# Side-chain replacements in a nanobody against RutE

The target was the probable malonic semialdehyde reductase RutE: MNEAVSPGALSTLFTDARTHNGWRETPVSDETLRELYALMKWGPTSANCSPARIVFIRTAEGKERLRPALSSGNLQKTLTAPVTAIVAWDSEFYERLPQLFPHGDARSWFTSSPQLAEETAFRNSSMQAAYLIIACRALGLDTGPMSGFDRQHVDDAFFAGSTLKSNLLINIGYGDSSKLFARLPRLSFEEACGLL

The starting nanobody, numbered sequentially along its chain, was: DVQLVESGGGLVQAGGSLRLSCAASGFTFSDYYIYWGRQAPGKGREWVSGINGDATRIAYASSVKGRFTISRDNAKNTLYLQMNNLKPEDTALYYCARAGYDKETGRFRDYWGQGTQVTVSS

In silico complex, binder last:
Amino acid sequence: MNEAVSPGALSTLFTDARTHNGWRETPVSDETLRELYALMKWGPTSANCSPARIVFIRTAEGKERLRPALSSGNLQKTLTAPVTAIVAWDSEFYERLPQLFPHGDARSWFTSSPQLAEETAFRNSSMQAAYLIIACRALGLDTGPMSGFDRQHVDDAFFAGSTLKSNLLINIGYGDSSKLFARLPRLSFEEACGLL
Amino acid sequence: DVQLVESGGGLVQAGGSLRLSCAASGFTFSDYYIYWGRQAPGKGREWVSGINGDATRIAYASSVKGRFTISRDNAKNTLYLQMNNLKPEDTALYYCARAGYDKETGRFRDYWGQGTQVTVSS
Repeated sequence: MNEAVSPGALSTLFTDARTHNGWRETPVSDETLRELYALMKWGPTSANCSPARIVFIRTAEGKERLRPALSSGNLQKTLTAPVTAIVAWDSEFYERLPQLFPHGDARSWFTSSPQLAEETAFRNSSMQAAYLIIACRALGLDTGPMSGFDRQHVDDAFFAGSTLKSNLLINIGYGDSSKLFARLPRLSFEEACGLL
Repeated sequence: DVQLVESGGGLVQAGGSLRLSCAASGFTFSDYYIYWGRQAPGKGREWVSGINGDATRIAYASSVKGRFTISRDNAKNTLYLQMNNLKPEDTALYYCARAGYDKETGRFRDYWGQGTQVTVSS
């Protein structure tokens, strides 16, 4: 029988967790980034398709390379974060399916339908990004996910000549709680959910 | 093999100009975003300017905007950096780079040249 996680773990992962916009100067090590991926890779994807490809930017050079793509509202929070992850998807993720899902010819499901392939890659890379956020929280880190950036510029600057397309950016670090905004309301169960 | 070879560095007085070149080989140059970086002694690497494959997107670090101009000649597989109104703080090893996802190996891979030294005397 599986045991529920502690109430303290639930508060760390969900109920106390916040989106951060300001950062302490505490660095995030490359070892921690490897641990984050080791956790998040277990997040489920359709047919184990695993379309996400991630660049962790943690140098001033990398941050300056990203800067021209950032909207003005995301500029300072991103440049001051210890790490910014570019979460991209591989538009040809299905070329890895013989390795990742060795049951039948799953590759052909996607080569025959480019629209299905794109929908699958975007949906599943978004699920993997959510698992990255949760993995950060599990390791005592804070995050700030963003979509306010020029995706074409990011794709040009980081993924030119490849099959990768950017999905979102996620700042990763140790949050400065004095920079938090007020917590916004959520929909009630009756507003977001139904029981049938 | 991907190779990037920089040239055109040297010693110049403040206020002067230099033009750097980066000869590329081993990949389809026109498909790739290429950038100039620099590294001063005892400092980390600094991104300077980048340009996409068809030269429709160009960006500069704030420290060089208005003084430096990046360009490329896809027929000659060559990247350029025109540096005007040079200052002592521009003294650095300048390198060109192609960084990102390497489609052939399926891995993230960065390629840098050896660099060319620019020294600006006051």

Every structure and every effect on binding described here was computed rather than measured.

## Mutant 1: A99G

The replacement A99G, in the binder's CDR3, was expected to reduce affinity. Alanine had only grazed target R65 and A157, and glycine made similarly faint contact with R65 and F158. These contacts explained little, although glycine may have loosened the base of the loop. The starting design remained the parent sequence.

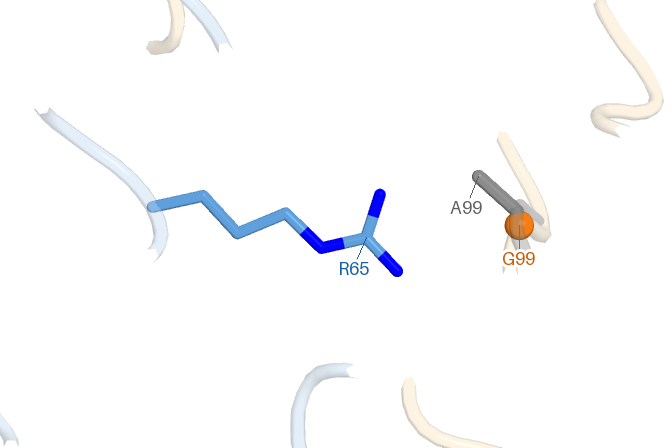
A99G is shown near target R65, with the old side chain gray, the new one orange and the target blue. Dashes in these pictures mark polar contacts in a single prediction; the description keeps to bonds found in a majority of the models.

## Mutant 2: R57K

With R57K in CDR2, predicted affinity decreased sharply. Arginine had formed salt bridges with target D150 and D156 and rested against Q152 and H153, whereas the mutant could not be placed reliably on the target. Positive charge alone was evidently insufficient here, and the replacement was dropped.

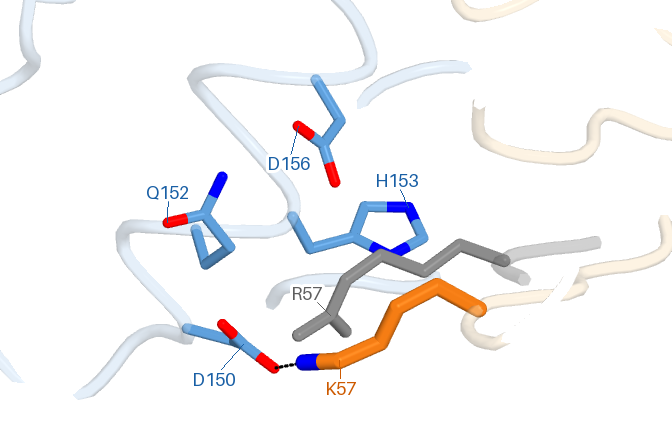
R57K is shown with target D150, Q152, H153 and D156.

## Mutant 3: Y35K and R57L

When Y35K in CDR1 was combined with R57L in CDR2, the modelled interface deteriorated severely. No convincing binding arrangement emerged. Binder Y35 had lain against target R65, where lysine might be repelled, and leucine could not reproduce the salt bridges of R57. The two effects could not be separated, and neither replacement was kept.

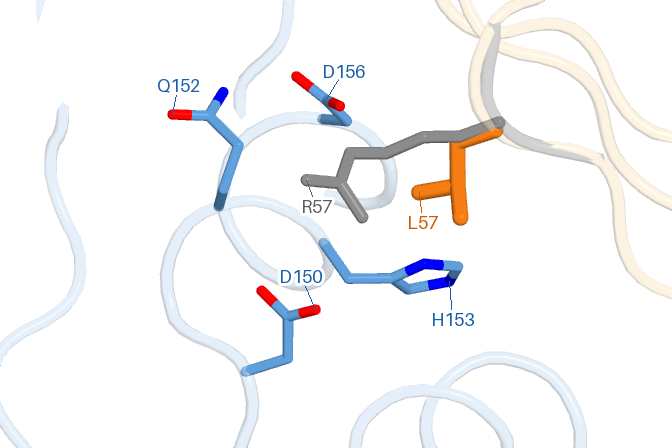
R57L, laid onto the parent's pose, is shown with target D150, Q152, H153 and D156.

## Mutant 4: D31F

Predicted affinity was essentially unchanged by D31F in CDR1. A hydrogen bond between the backbones of binder D31 and target G161 gave way to glancing contact with A160 and G161. That bond apparently contributed little, and the parent sequence was retained.

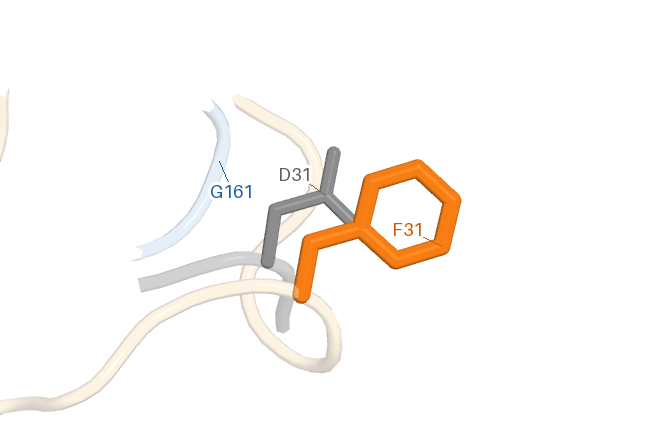
D31F is shown beside target G161.

## Mutant 5: Y35A

Y35A in CDR1 was expected to reduce affinity greatly. Without the ring that had lain against target R65, the binder had no dependable placement. An aromatic face suits the flat, charged end of arginine, and a methyl group probably could not fill the same space. Tyrosine stayed.

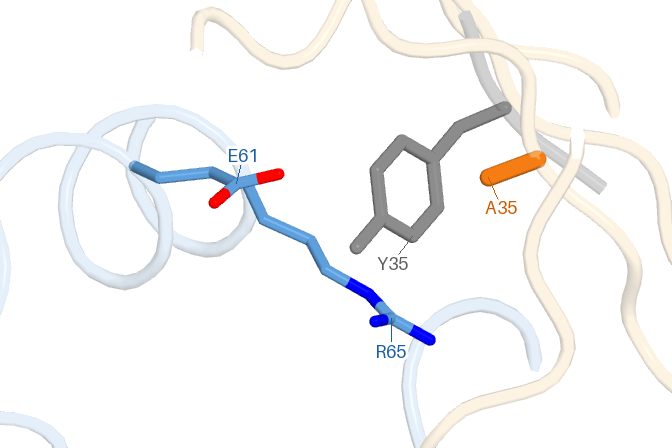
Y35A is shown with target E61 and R65.

## Mutant 6: D31V

D31V left predicted affinity about the same and was not adopted. The backbone hydrogen bond to target G161 disappeared, and valine found no lasting partner. Together with D31F, this suggested that binder position 31 was peripheral to the interface.

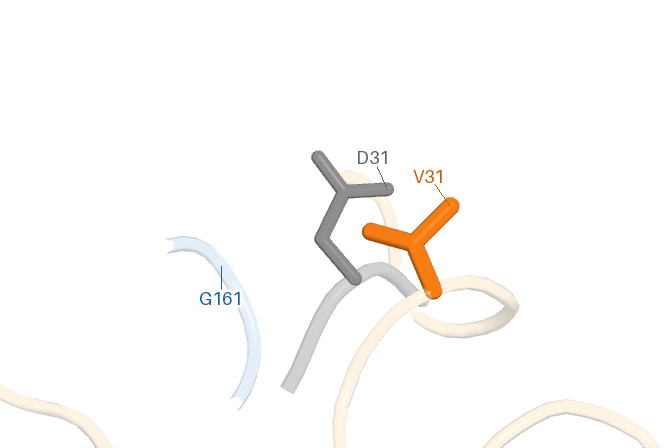
D31V is shown beside target G161.

## Mutant 7: Y33F and Y35G

The modelled interface deteriorated markedly with the CDR1 pair Y33F and Y35G, which was discarded. Binder Y33 had covered target D156 and A157, and Y35 had met R65, but the mutant's position was uncertain. Given Y35A, losing the ring at position 35 could have sufficed, so the value of the Y33 hydroxyl remained unknown.

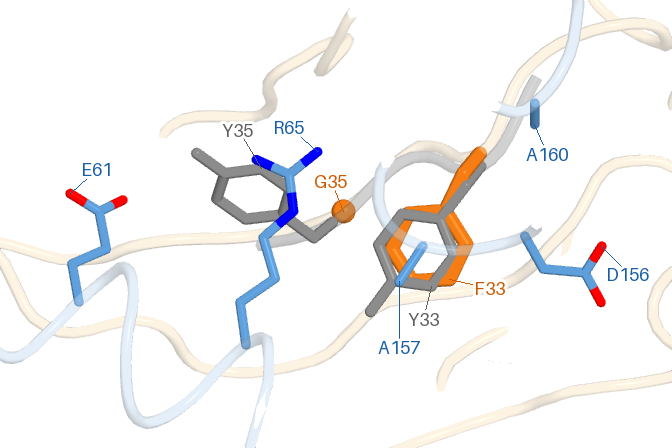
Y33F and Y35G are shown with target E61, R65, D156, A157 and A160.

## Mutant 8: D31E and Y35D

A large decrease in predicted affinity followed D31E and Y35D, and neither was kept. No reliable complex was obtained, although aspartate might in principle have paired with target R65. Because binder position 31 had tolerated other replacements, removal of the Y35 ring was the likelier cause.

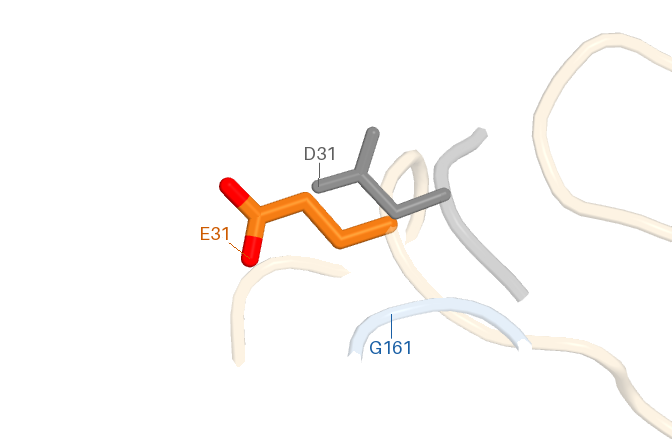
D31E is shown beside target G161.

## Mutant 9: I34M and E104G

Together, I34M in CDR1 and E104G in CDR3 were expected to enhance affinity. Neither position made persistent contact with the target before or after, but CDR3 contacts shifted. Binder Y101 gained contact with target F159, K103 formed a hydrogen bond to target T163, and F108 moved from target F159 to F158.

Methionine may have adjusted the binder's internal packing, or glycine may have eased a turn in the loop. Neither was tested alone, and both entered the parent sequence.

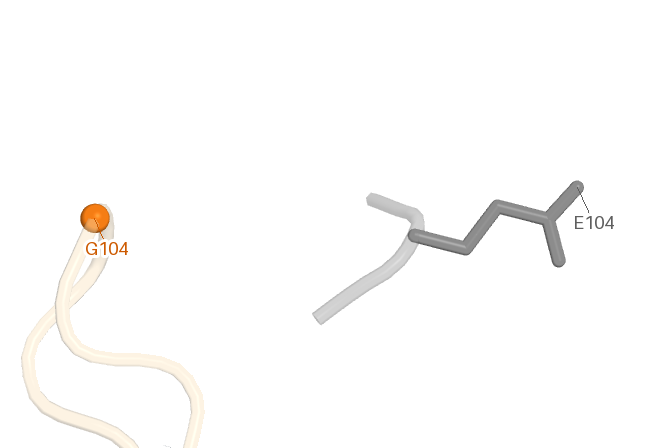
E104G is shown with the old binder laid onto the new pose and no target residue close enough to draw.

## Mutant 10: Y33T and G100P

Predicted affinity decreased steeply with Y33T in CDR1 and G100P in CDR3. The mutant lacked a credible bound position. Threonine removed the ring that had covered target D156 and A157, while proline restricted the backbone where glycine had brushed target A160. Either could have been responsible, and both were dropped.

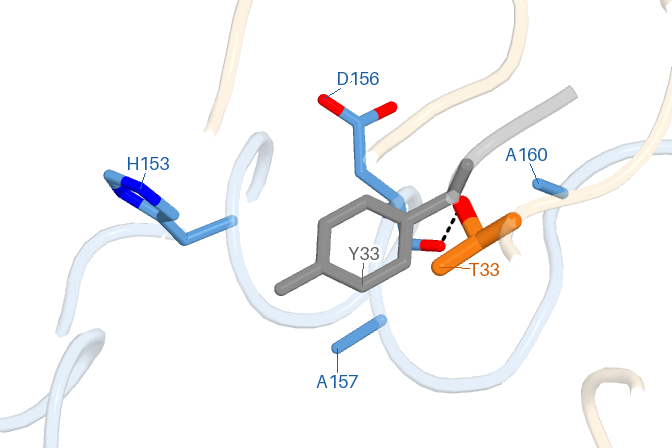
Y33T is shown with target H153, D156, A157 and A160.

## Mutant 11: D110W

D110W in CDR3 made the modelled interface deteriorate greatly. Aspartate had formed a salt bridge with target R65, whereas tryptophan only skimmed R65 and V55. The bridge between binder K103 and target E92 also disappeared. New contacts from binder Y33 to target R65 and from Y35 to target E61 apparently could not compensate, so aspartate stayed.

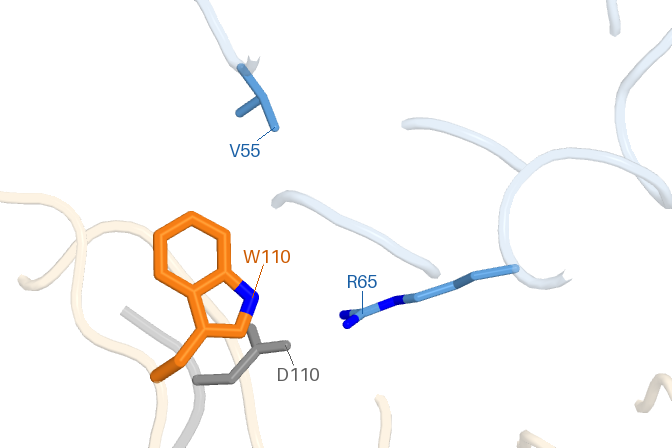
D110W is shown with target V55 and R65, the old binder laid onto the new pose.

## Mutant 12: D110Q

D110Q was expected to reduce affinity substantially and was set aside. Glutamine lost the salt bridge to target R65 and made no stable contact of its own. Links from binder R45 to target E61 and from binder K103 to target T163 were also lost. Since both an aromatic and a neutral polar residue fared poorly, the negative charge probably mattered.

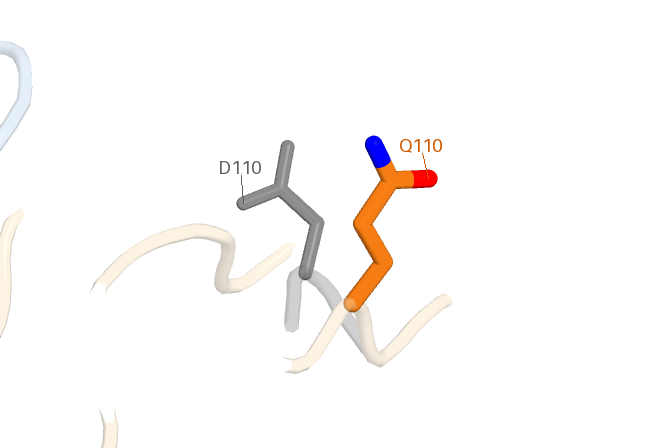
D110Q is shown with the old binder laid onto the new pose and no target residue near enough to draw.

## Mutant 13: R57Q

Predicted affinity decreased with R57Q in CDR2. In the current parent sequence, arginine formed a salt bridge with target D150 and lay against Q152 and H153. Glutamine engaged only H153, through packing and a hydrogen bond, which seemingly did not offset the lost contacts. The replacement was not kept.

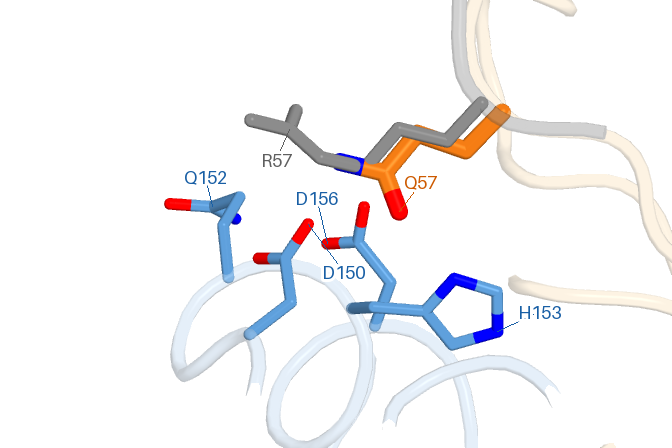
R57Q is shown with target D150, Q152, H153 and D156.

## Mutant 14: Y33D

With Y33D in CDR1, the modelled interface deteriorated severely. No trustworthy placement remained. The replacement removed the ring resting on target D156 and A157 and would have put a negative charge near D156, so lost packing and repulsion were both plausible causes. Tyrosine was retained.

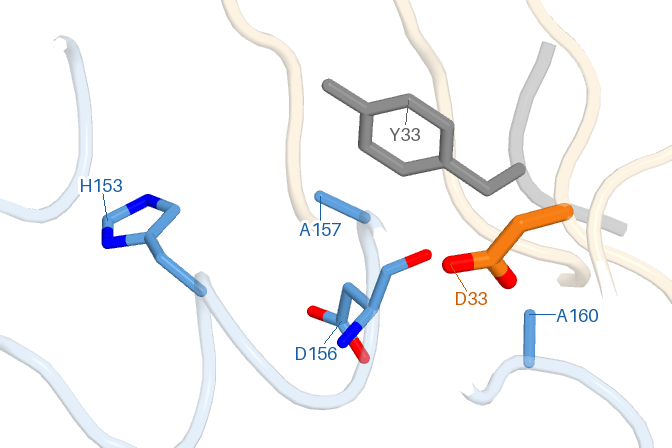
Y33D is shown with target H153, D156, A157 and A160.

## Mutant 15: R57I

Predicted affinity increased with R57I, which joined the parent sequence. Isoleucine gave up the salt bridge to target D150 but stayed against both Q152 and H153. Elsewhere, binder Y60 gained a backbone hydrogen bond to target R67, while Y35 lost its packing against target R65.

Fit against Q152 and H153 thus seemed more important than charge. A compact, branched side chain may have supplied that fit more readily than flexible lysine or glutamine. Leucine had been tried only alongside Y35K and offered no fair comparison.

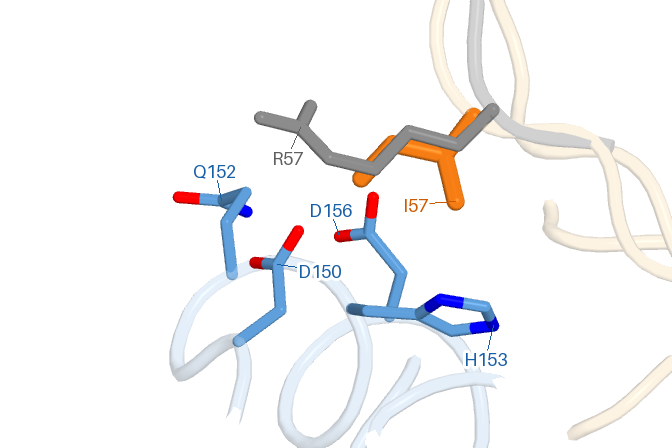
R57I is shown with target D150, Q152, H153 and D156.

## Mutant 16: Y101Q and K103R

The CDR3 replacements Y101Q and K103R were expected to reduce affinity sharply. At position 101, glutamine still touched target S162 and L164 but lost V55, F159 and the backbone hydrogen bond with A160. Binder K103 had formed salt bridges with target D90 and E92 and a hydrogen bond to T163, whereas arginine, despite its equal charge, merely grazed G161. Both positions lost contacts, so neither could be singled out, and the pair was discarded.

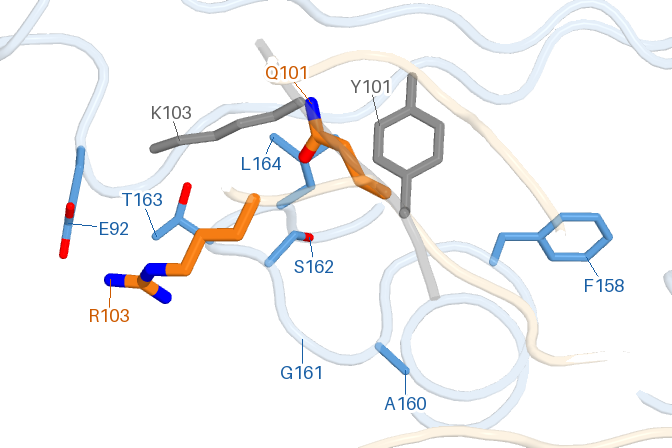
Y101Q and K103R are shown with target E92, F158, A160, G161, S162, T163 and L164.

## Mutant 17: F108V

The modelled interface improved with F108V in CDR3, and the replacement was kept. Valine preserved contact with target V55 but no longer reached F158. Meanwhile, binder Y32 settled against target A160 and G161, and Y35 regained target R65. The smaller side chain may have allowed CDR1 to sit closer.

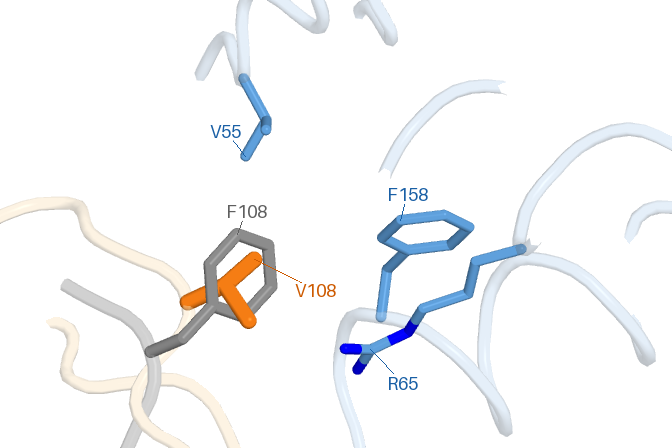
F108V is shown with target V55, R65 and F158.

## The design carrying I34M, R57I, E104G and F108V

The best design overall, with far higher predicted affinity than the starting nanobody, was: DVQLVESGGGLVQAGGSLRLSCAASGFTFSDYYMYWGRQAPGKGREWVSGINGDATIIAYASSVKGRFTISRDNAKNTLYLQMNNLKPEDTALYYCARAGYDKGTGRVRDYWGQGTQVTVSS

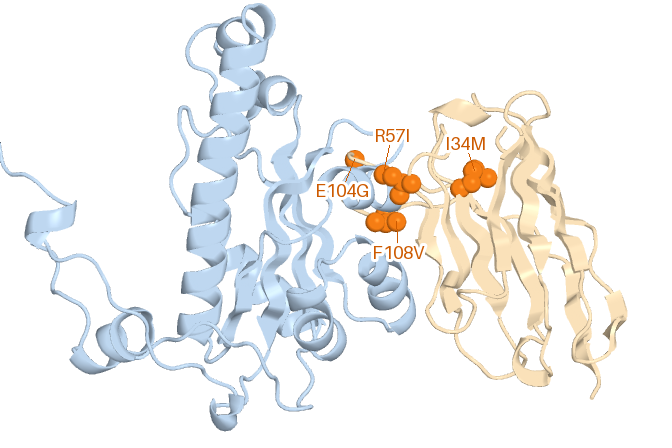
The final complex is shown with the target pale blue, the binder pale orange and the side chains that differ from the start as orange spheres.

## What the predictions favored against RutE

The predictions favored aromatic rings at binder positions 33 and 35, with Y33 against target D156 and A157 and Y35 against target R65. In CDR3, they favored an acidic residue at 110 to pair with R65, along with the combination of Y101, against target F159, S162 and L164, and K103, paired with target D90 and E92. Binder W47, N52 and Y95 also made contacts but were never varied.

Compact, branched hydrophobic side chains were preferred at binder position 57, against target Q152 and H153, and at 108, against target V55. Binder M34 and G104 were favored as a pair, apparently indirectly, while position 31 was tolerant. The changes to avoid in the binder were small or charged residues in place of Y33 or Y35, loss of the charge at 110, lysine or glutamine at 57, and Y101Q combined with K103R.